Minibinder mutations against the molybdopterin synthase sulfur carrier subunit

The starting design was a helical minibinder of 94 residues that lay with its third helix across the molybdopterin synthase sulfur carrier subunit from Verrucomicrobiota.

Target sequence: MNSEERTVRLLLFAQARELLGFREHWVSVRAEETPREILERIAPGFFEKIPGARVSLDLEYCSWDAPVGDADEMAVLPPVSGG

Starting binder sequence: GREELVEALKELEEMINGEGVRRLEEEMEDEEAASKALVYIHMIVVEFEYEENRDIEFIKRSARKLIELLRPYRDSPNARRAIELAERILEELD

Folding the sequences together gives this model.
């Protein structure tokens, strides 16, 4: 309820979706939080189970350590096998 | 059939790896649109590779969004090819 919190739509695919149990979920975040911090609190151990996953904010790849800022969507994209 | 679908997805996967990324960005001359296209392609490929519980409707929705995003760039060879591959995927999943 604090003005500092906002909602981001979290999209999960493939093994990330199975690990967390949903395809999409709205998550309360703070603008200064990073995708890494958000994933670590929602799914402790995520990066050990799915190493090499990438993240996008509003359909643009970004660093796991960049602040989420005012993004509306965060997608967690496991690595592709072919490449 | 299924073989054509797999082949289309392999070609899309090559677009999101290494030189394919650079080529798409250079040809479209619109880095924002190219970045969004690459994310859509990644979504399609990774979801399809997840055989156990792939979400066909999400793949189809993402393919449609990719086509709409790339349509203004159809003069770019790789954007045009991505459109053709996405259309093939939609046909094979229908």
């Amino acid at each position: 309820m604090n003005s500092e919190e906002r909602t981001v739509r979290l999209l999960l695919f493939a093994q990330a979706r199975e690990l967390l149990g949903f395809r999409e979920h709205w998550v309360s975040v703070r603008a200064e939080e990073t995708p890494r911090e958000i994933l670590e609190r929602i799914a402790p151990g995520f990066f050990e189970k799915i190493p090499g996953a990438r993240v996008s904010l509003d359909l643009e790849y970004c660093s796991w350590d960049a602040p989420v800022g005012d993004a509306d969507e965060m997608a967690v994209l496991p690595p592709v096998s072919g490449g | 059939g299924r073989e054509e679908l797999v082949e289309a997805l392999k070609e899309l996967e090559e677009m999101i790896n290494g030189e394919g990324v650079r080529r798409l960005e250079e040809e479209m001359e619109d880095e924002e649109a190219a970045s969004k296209a690459l994310v859509y392609i990644h979504m399609i490929v990774v979801e399809f590779e997840y055989e156990e519980n792939r979400d066909i409707e999400f793949i189809k929705r993402s393919a449609r969004k990719l086509i709409e995003l790339l349509r203004p760039y159809r003069d770019s060879p790789n954007a045009r090819r991505a459109i053709e591959l996405a259309e093939r995927i939609l046909e094979e999943l229908d």

That helix covered a largely hydrophobic surface formed by target Phe13, Leu59, Tyr61 and Leu77. The binder's first helix met the target's tail, Val80 to Gly83, while its fourth helix and the preceding loop reached a charged edge at target Arg17, Glu18 and Arg23. All structures and effects described here were computed by a predictive model, and no binding was measured. Residues belong to the binder unless identified as the target's.

1. The first mutant had tryptophan in place of Lys36, a third-helix residue that rested against target Leu59. It was predicted to weaken binding greatly. No reliable bound arrangement emerged, so it is only an inference that the rigid ring fitted poorly where a flexible chain had lain.

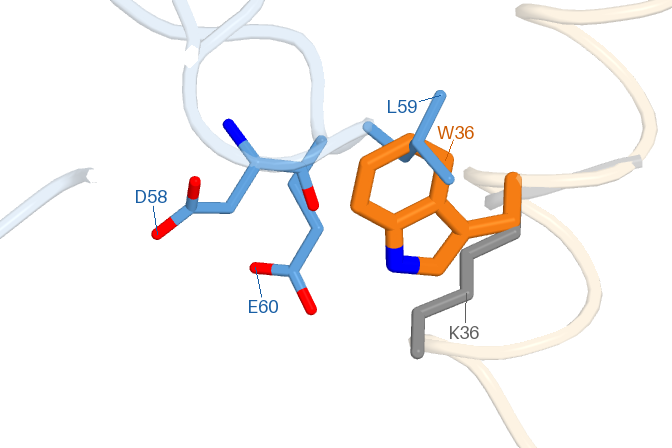
Tryptophan in place of Lys36, overlaid on the earlier pose near target Asp58, Leu59 and Glu60, with the old side chain gray, the new one orange and target residues blue. Dashes in these pictures mark polar contacts in a single prediction; the text follows the consensus of the predictions, so the two can differ.

2. Serine was put in place of Glu13, which reached from the first helix to touch target Val80 and Gly82 and hydrogen-bond to the backbone of target Gly82 and Gly83. The mutation was predicted to be harmless but was not kept. Serine only grazed target Val80, suggesting that those hydrogen bonds contributed little.

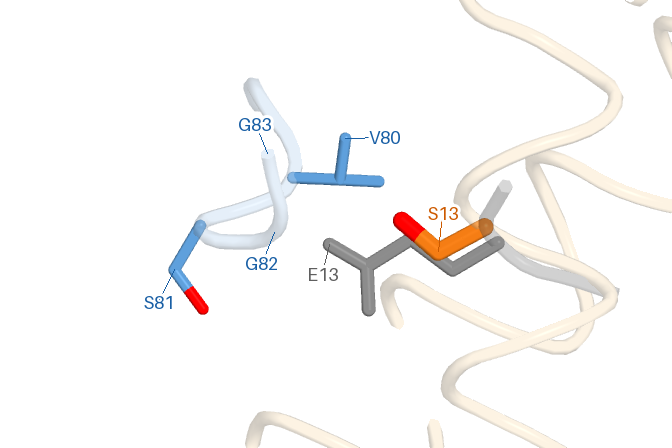
Serine in place of Glu13, beside target Val80 to Gly83.

3. Isoleucine in place of Val6, away from the interface, came with leucine in place of Tyr50, a loop residue that lay against target Ala14, Gln15 and Glu18 and hydrogen-bonded to the last. Predicted binding hardly changed, and the reference stood. Leucine still touched target Ala14 and Glu18, while new hydrogen bonds from Ser35 and Lys36 to the target backbone may have offset the lost contacts.

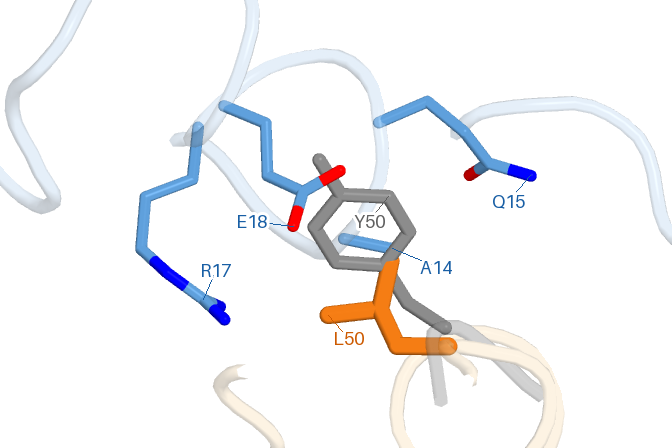
Leucine in place of Tyr50, with target Ala14, Gln15, Arg17 and Glu18.

4. This mutant carried phenylalanine in place of Met43, which sat against target Phe13 and Leu77, and aspartate in place of Glu52, a loop residue without a steady partner. The pair was predicted to be neutral and was not retained. The ring also reached target Leu59 and Ala75, so this patch apparently had room for a larger hydrophobic group.

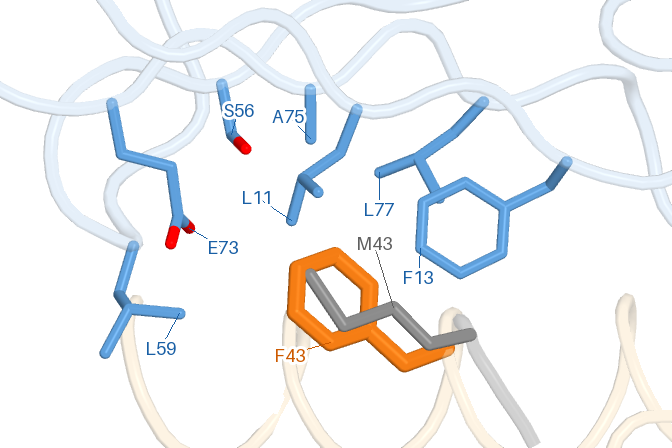
Phenylalanine in place of Met43, among target Phe13, Leu59, Ala75 and Leu77.

5. Glutamate went in place of Asn53, whose backbone hydrogen-bonded to target Arg17 from the loop. Binding was predicted to stay about the same, leaving the reference unchanged. The bond survived, as a backbone interaction can, and the new negative charge near target Glu18 appeared to be tolerated.

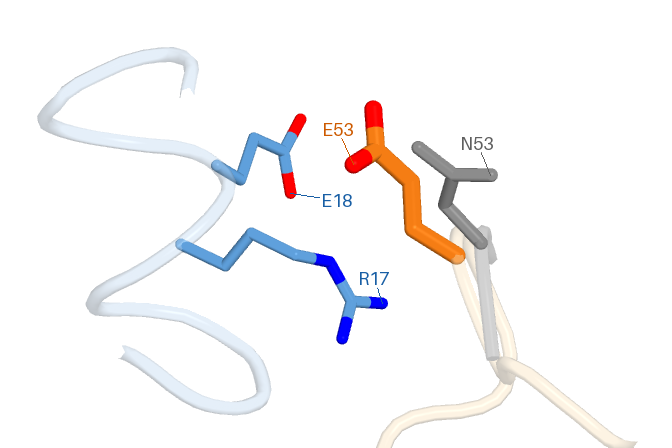
Glutamate in place of Asn53, near target Arg17 and Glu18.

6. Tyrosine was tried in place of Ile16, a first-helix residue touching target Val80. It was predicted to strengthen binding, and this mutant became the reference. Tyrosine kept that contact, and His42 now also lay against target Arg54. The larger ring may have helped settle the neighbouring part of the interface.

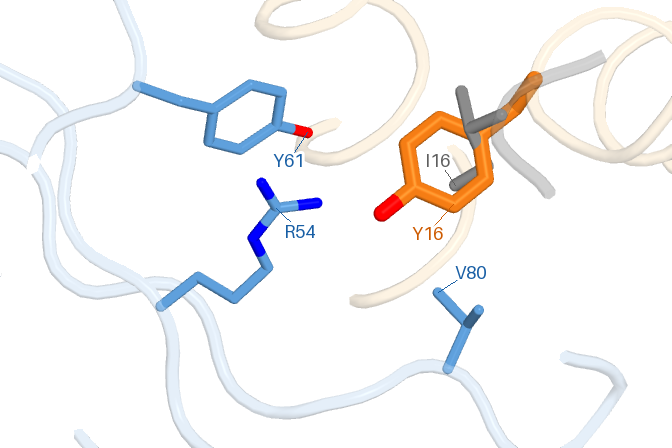
Tyrosine in place of Ile16, with target Arg54, Tyr61 and Val80.

7. Arginine in place of Lys36, next to target Leu59, was combined with methionine in place of His42. From the third helix, the histidine had touched target Arg54, Tyr61 and Leu77 and hydrogen-bonded to target Tyr61 and the backbone of target Pro78. Together they were predicted to impair binding severely, and the binder could not be placed with confidence. Methionine's inability to reproduce those bonds is a plausible cause, though arginine may have contributed.

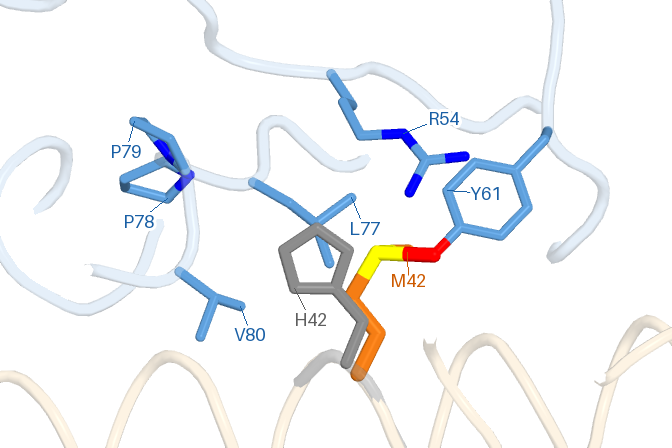
Methionine in place of His42, among target Arg54, Tyr61, Leu77 and Pro78.

8. Leucine in place of Tyr50 was now tested alone, where the ring lay against target Ala14, Gln15 and Glu18. The mutation was predicted to weaken binding and was dropped. Leucine touched the same residues, so the contacts did not explain the loss. Mutant 3, which tolerated this leucine, had differed at positions 6 and 16.

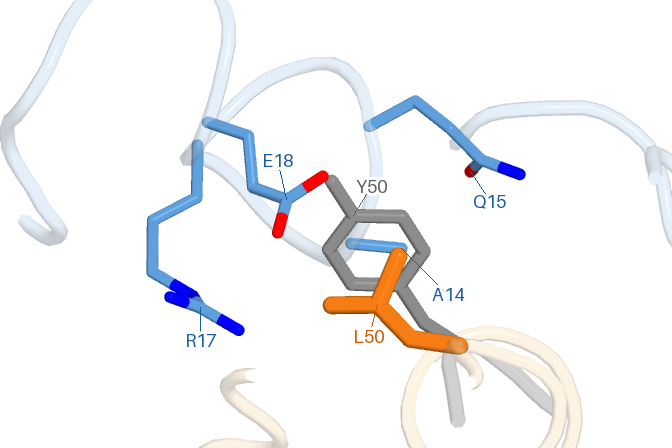
Leucine in place of Tyr50, beside target Ala14, Gln15 and Glu18.

9. Asparagine in place of Met43 accompanied tyrosine in place of Phe58, on the fourth helix. Both old residues had touched target Phe13, with methionine also meeting target Leu77 and phenylalanine target Arg23. The combination was predicted to be very harmful. Tyrosine kept its partners and added a hydrogen bond to the backbone of target Arg23, whereas asparagine lost target Leu77. A short polar group on a hydrophobic patch seems the likelier cause, although neither mutation was isolated.

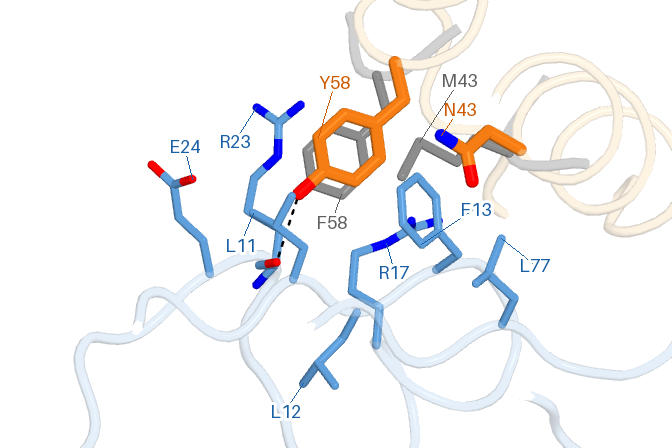
Tyrosine in place of Phe58 and asparagine in place of Met43, with target Phe13, Arg23 and Leu77.

10. Tryptophan was introduced in place of both Leu38 and Glu47 on the third helix. The leucine had brushed target Tyr61, and the glutamate had hydrogen-bonded to the backbone of target Ala14 and formed a salt bridge with target Arg17. Predicted binding weakened sharply. No dependable pose was found, and either added bulk or loss of the carboxylate could have been responsible.

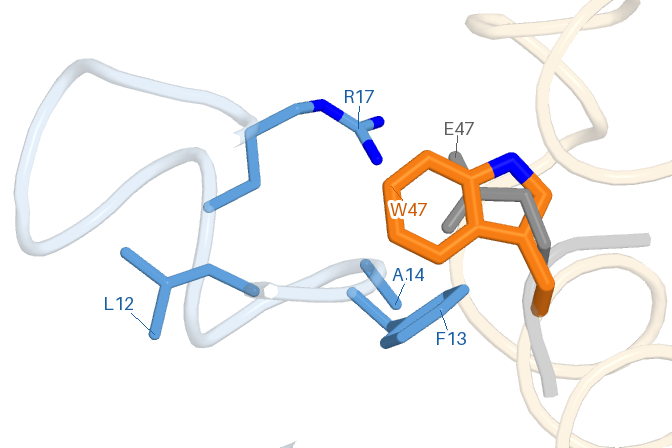
Tryptophan in place of Glu47, overlaid on the earlier pose near target Phe13, Ala14 and Arg17.

11. Phenylalanine in place of His42, which hydrogen-bonded to target Tyr61 and Pro78, was paired with isoleucine in place of Glu47, the partner of target Ala14 and Arg17. This was predicted to impair binding greatly, and the binder's position became uncertain. Neither new side chain can form hydrogen bonds, which suggests that at least one of these sites needed its polar group.

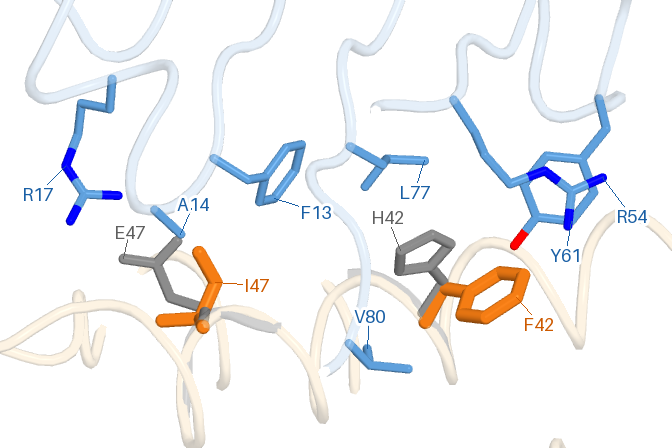
Phenylalanine in place of His42 and isoleucine in place of Glu47, overlaid on the earlier pose with target Ala14, Arg17, Tyr61 and Leu77.

12. The mutations here were asparagine in place of Glu13, by then only skimming target Val80 and Gly82, and arginine in place of Glu49. The latter glutamate, at the end of the third helix, had touched target Val80 and hydrogen-bonded to the backbone and side chain of target Ser81. The pair was predicted to be strongly harmful. Asparagine grazed target Val80, and arginine bonded to that residue's backbone. Losing the hold on target Ser81 probably mattered most.

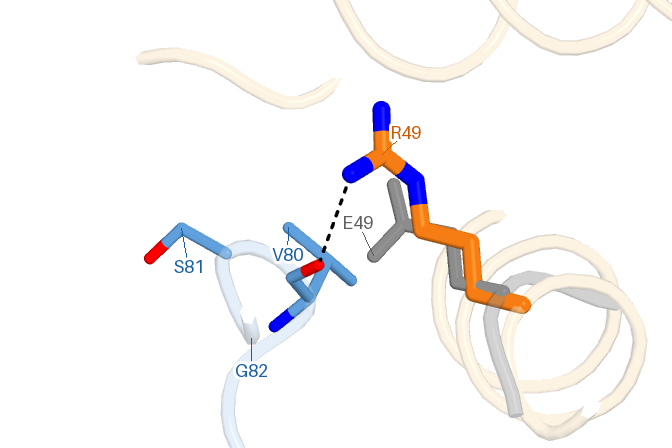
Arginine in place of Glu49, beside target Val80, Ser81 and Gly82.

13. Threonine was put in place of His42, which nestled among target Arg54, Tyr61, Leu77 and Pro78. This single mutation was predicted to weaken binding greatly. Threonine still hydrogen-bonded to target Tyr61 and touched target Leu77, but lost target Arg54 and the backbone bond to target Pro78. Met43, Glu49 and Phe58 also lost contacts, suggesting that histidine's reach and polar ring helped seat the whole binder.

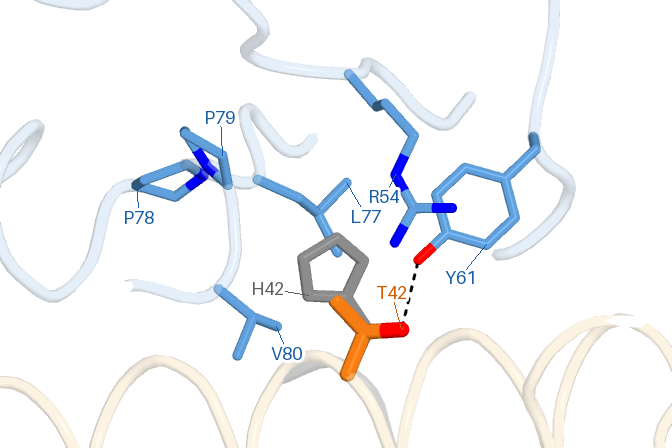
Threonine in place of His42, with target Arg54, Tyr61, Leu77 and Pro78.

14. Aspartate in place of Glu47, which engaged target Ala14 and Arg17, came with glutamine in place of Glu49, which engaged target Val80 and Ser81. They were predicted to improve binding, and both joined Tyr16 in the reference. Aspartate kept the backbone bond to target Ala14, touched target Phe13 and moved its salt bridge to target Arg23. Glutamine preserved the bonds to target Ser81. The shorter acid may have fitted better, but either mutation could account for the gain.

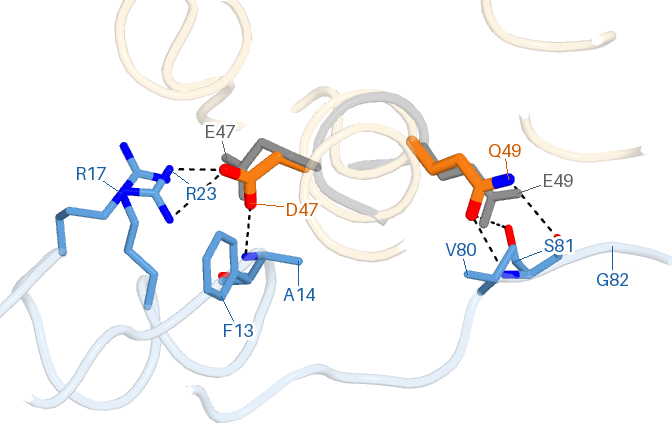
Aspartate in place of Glu47 and glutamine in place of Glu49, with target Phe13, Ala14, Arg17, Arg23 and Ser81.

15. This mutant had leucine in place of Asp47, the partner of target Phe13, Ala14 and Arg23, and proline in place of Phe58, which covered target Leu11, Phe13 and Arg23. A large loss of binding was predicted. Leucine retained only target Phe13, proline made no lasting contact, and Asn53 lost its bonds to target Arg17 and Glu18. The missing charge, the missing ring and proline's tendency to disturb helices may all have contributed.

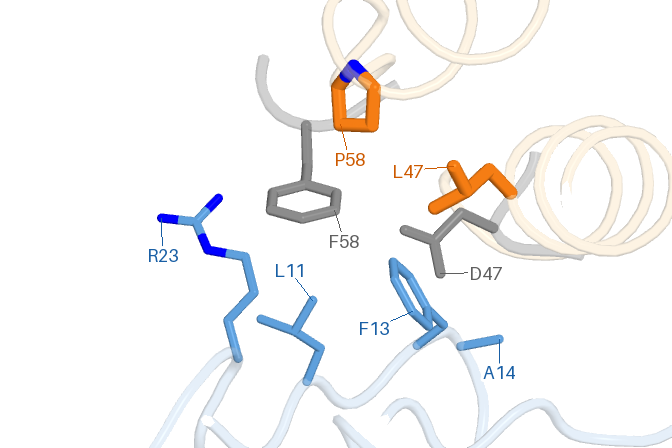
Leucine in place of Asp47 and proline in place of Phe58, with target Leu11, Phe13, Ala14 and Arg23.

16. Leucine in place of Ser35, which lightly touched target Leu59, Glu60 and Tyr61, was combined with methionine in place of His42, then contacting target Arg54, Tyr61, Leu77, Pro78 and Val80. The mutant was predicted to impair binding severely and gave no trustworthy pose. Crowding by leucine was possible, but the result matched every other mutant lacking the histidine.

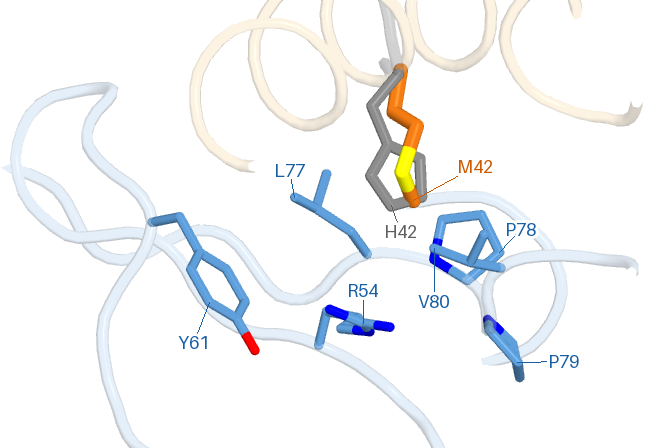
Methionine in place of His42, near target Arg54, Tyr61, Leu77 and Val80.

17. Asparagine in place of Glu13, which now rested on target Val80, came with glycine in place of Glu29, a loop residue clear of the target. The pair was predicted to be helpful and was carried into the reference. Asparagine hydrogen-bonded to the backbone of target Ser81, glycine stayed out of contact, and Val46 took over from His42 in touching target Val80. The new bond may explain the gain, although an effect of the more flexible loop cannot be excluded.

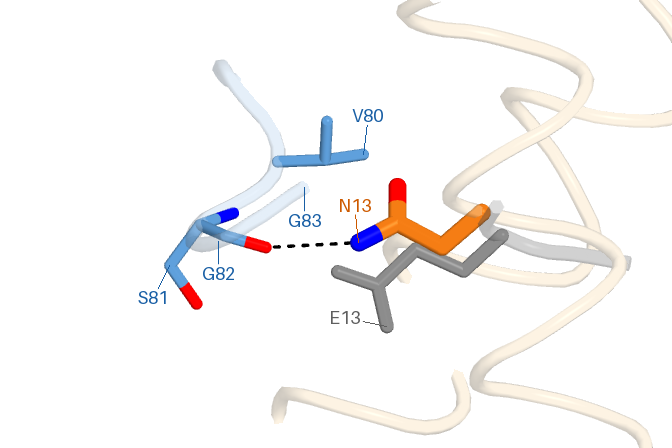
Asparagine in place of Glu13, beside target Val80 to Gly83.

Mutant 17 was the best design overall. It carried Asn13, Tyr16, Gly29, Asp47 and Gln49 and was predicted to bind far better than the starting design. In its confidently modelled interface, Tyr16 also hydrogen-bonded to target Arg54 and Tyr61.

Final binder sequence: GREELVEALKELNEMYNGEGVRRLEEEMGDEEAASKALVYIHMIVVDFQYEENRDIEFIKRSARKLIELLRPYRDSPNARRAIELAERILEELD

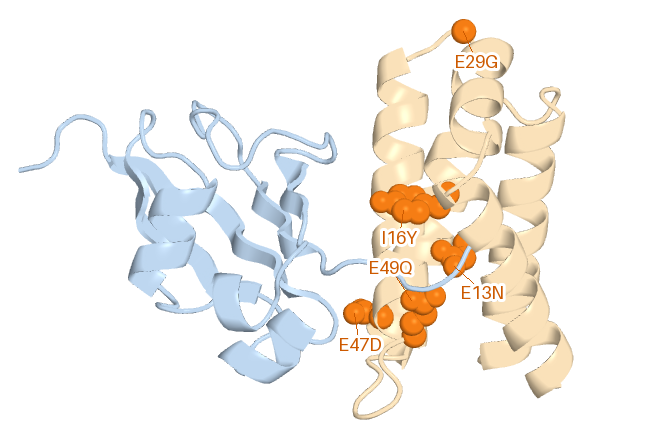
The final complex, with the target pale blue, the binder pale orange and side chains that differ from the start shown as orange spheres.

The predictions favored a helix that covered the target's hydrophobic surface and was held by well-placed polar groups. Histidine at 42 had the clearest support, reaching both target Tyr61 and the backbone of target Pro78. Around it, the favored design used valines at 39 and 46, a sizeable hydrophobic residue at 43 and aromatic rings at 16, 50 and 58. An acid at 47 suited the target's arginines, and the target's tail was best met by hydrogen-bonding side chains, with amides at 13 and 49, though these preferences came from paired mutations. The predictions argued against replacing His42 and, less certainly, against leucine at 50. They also disfavored tryptophan at 36 and combinations that put a hydrophobic residue at 47, asparagine at 43, arginine at 49 or proline at 58.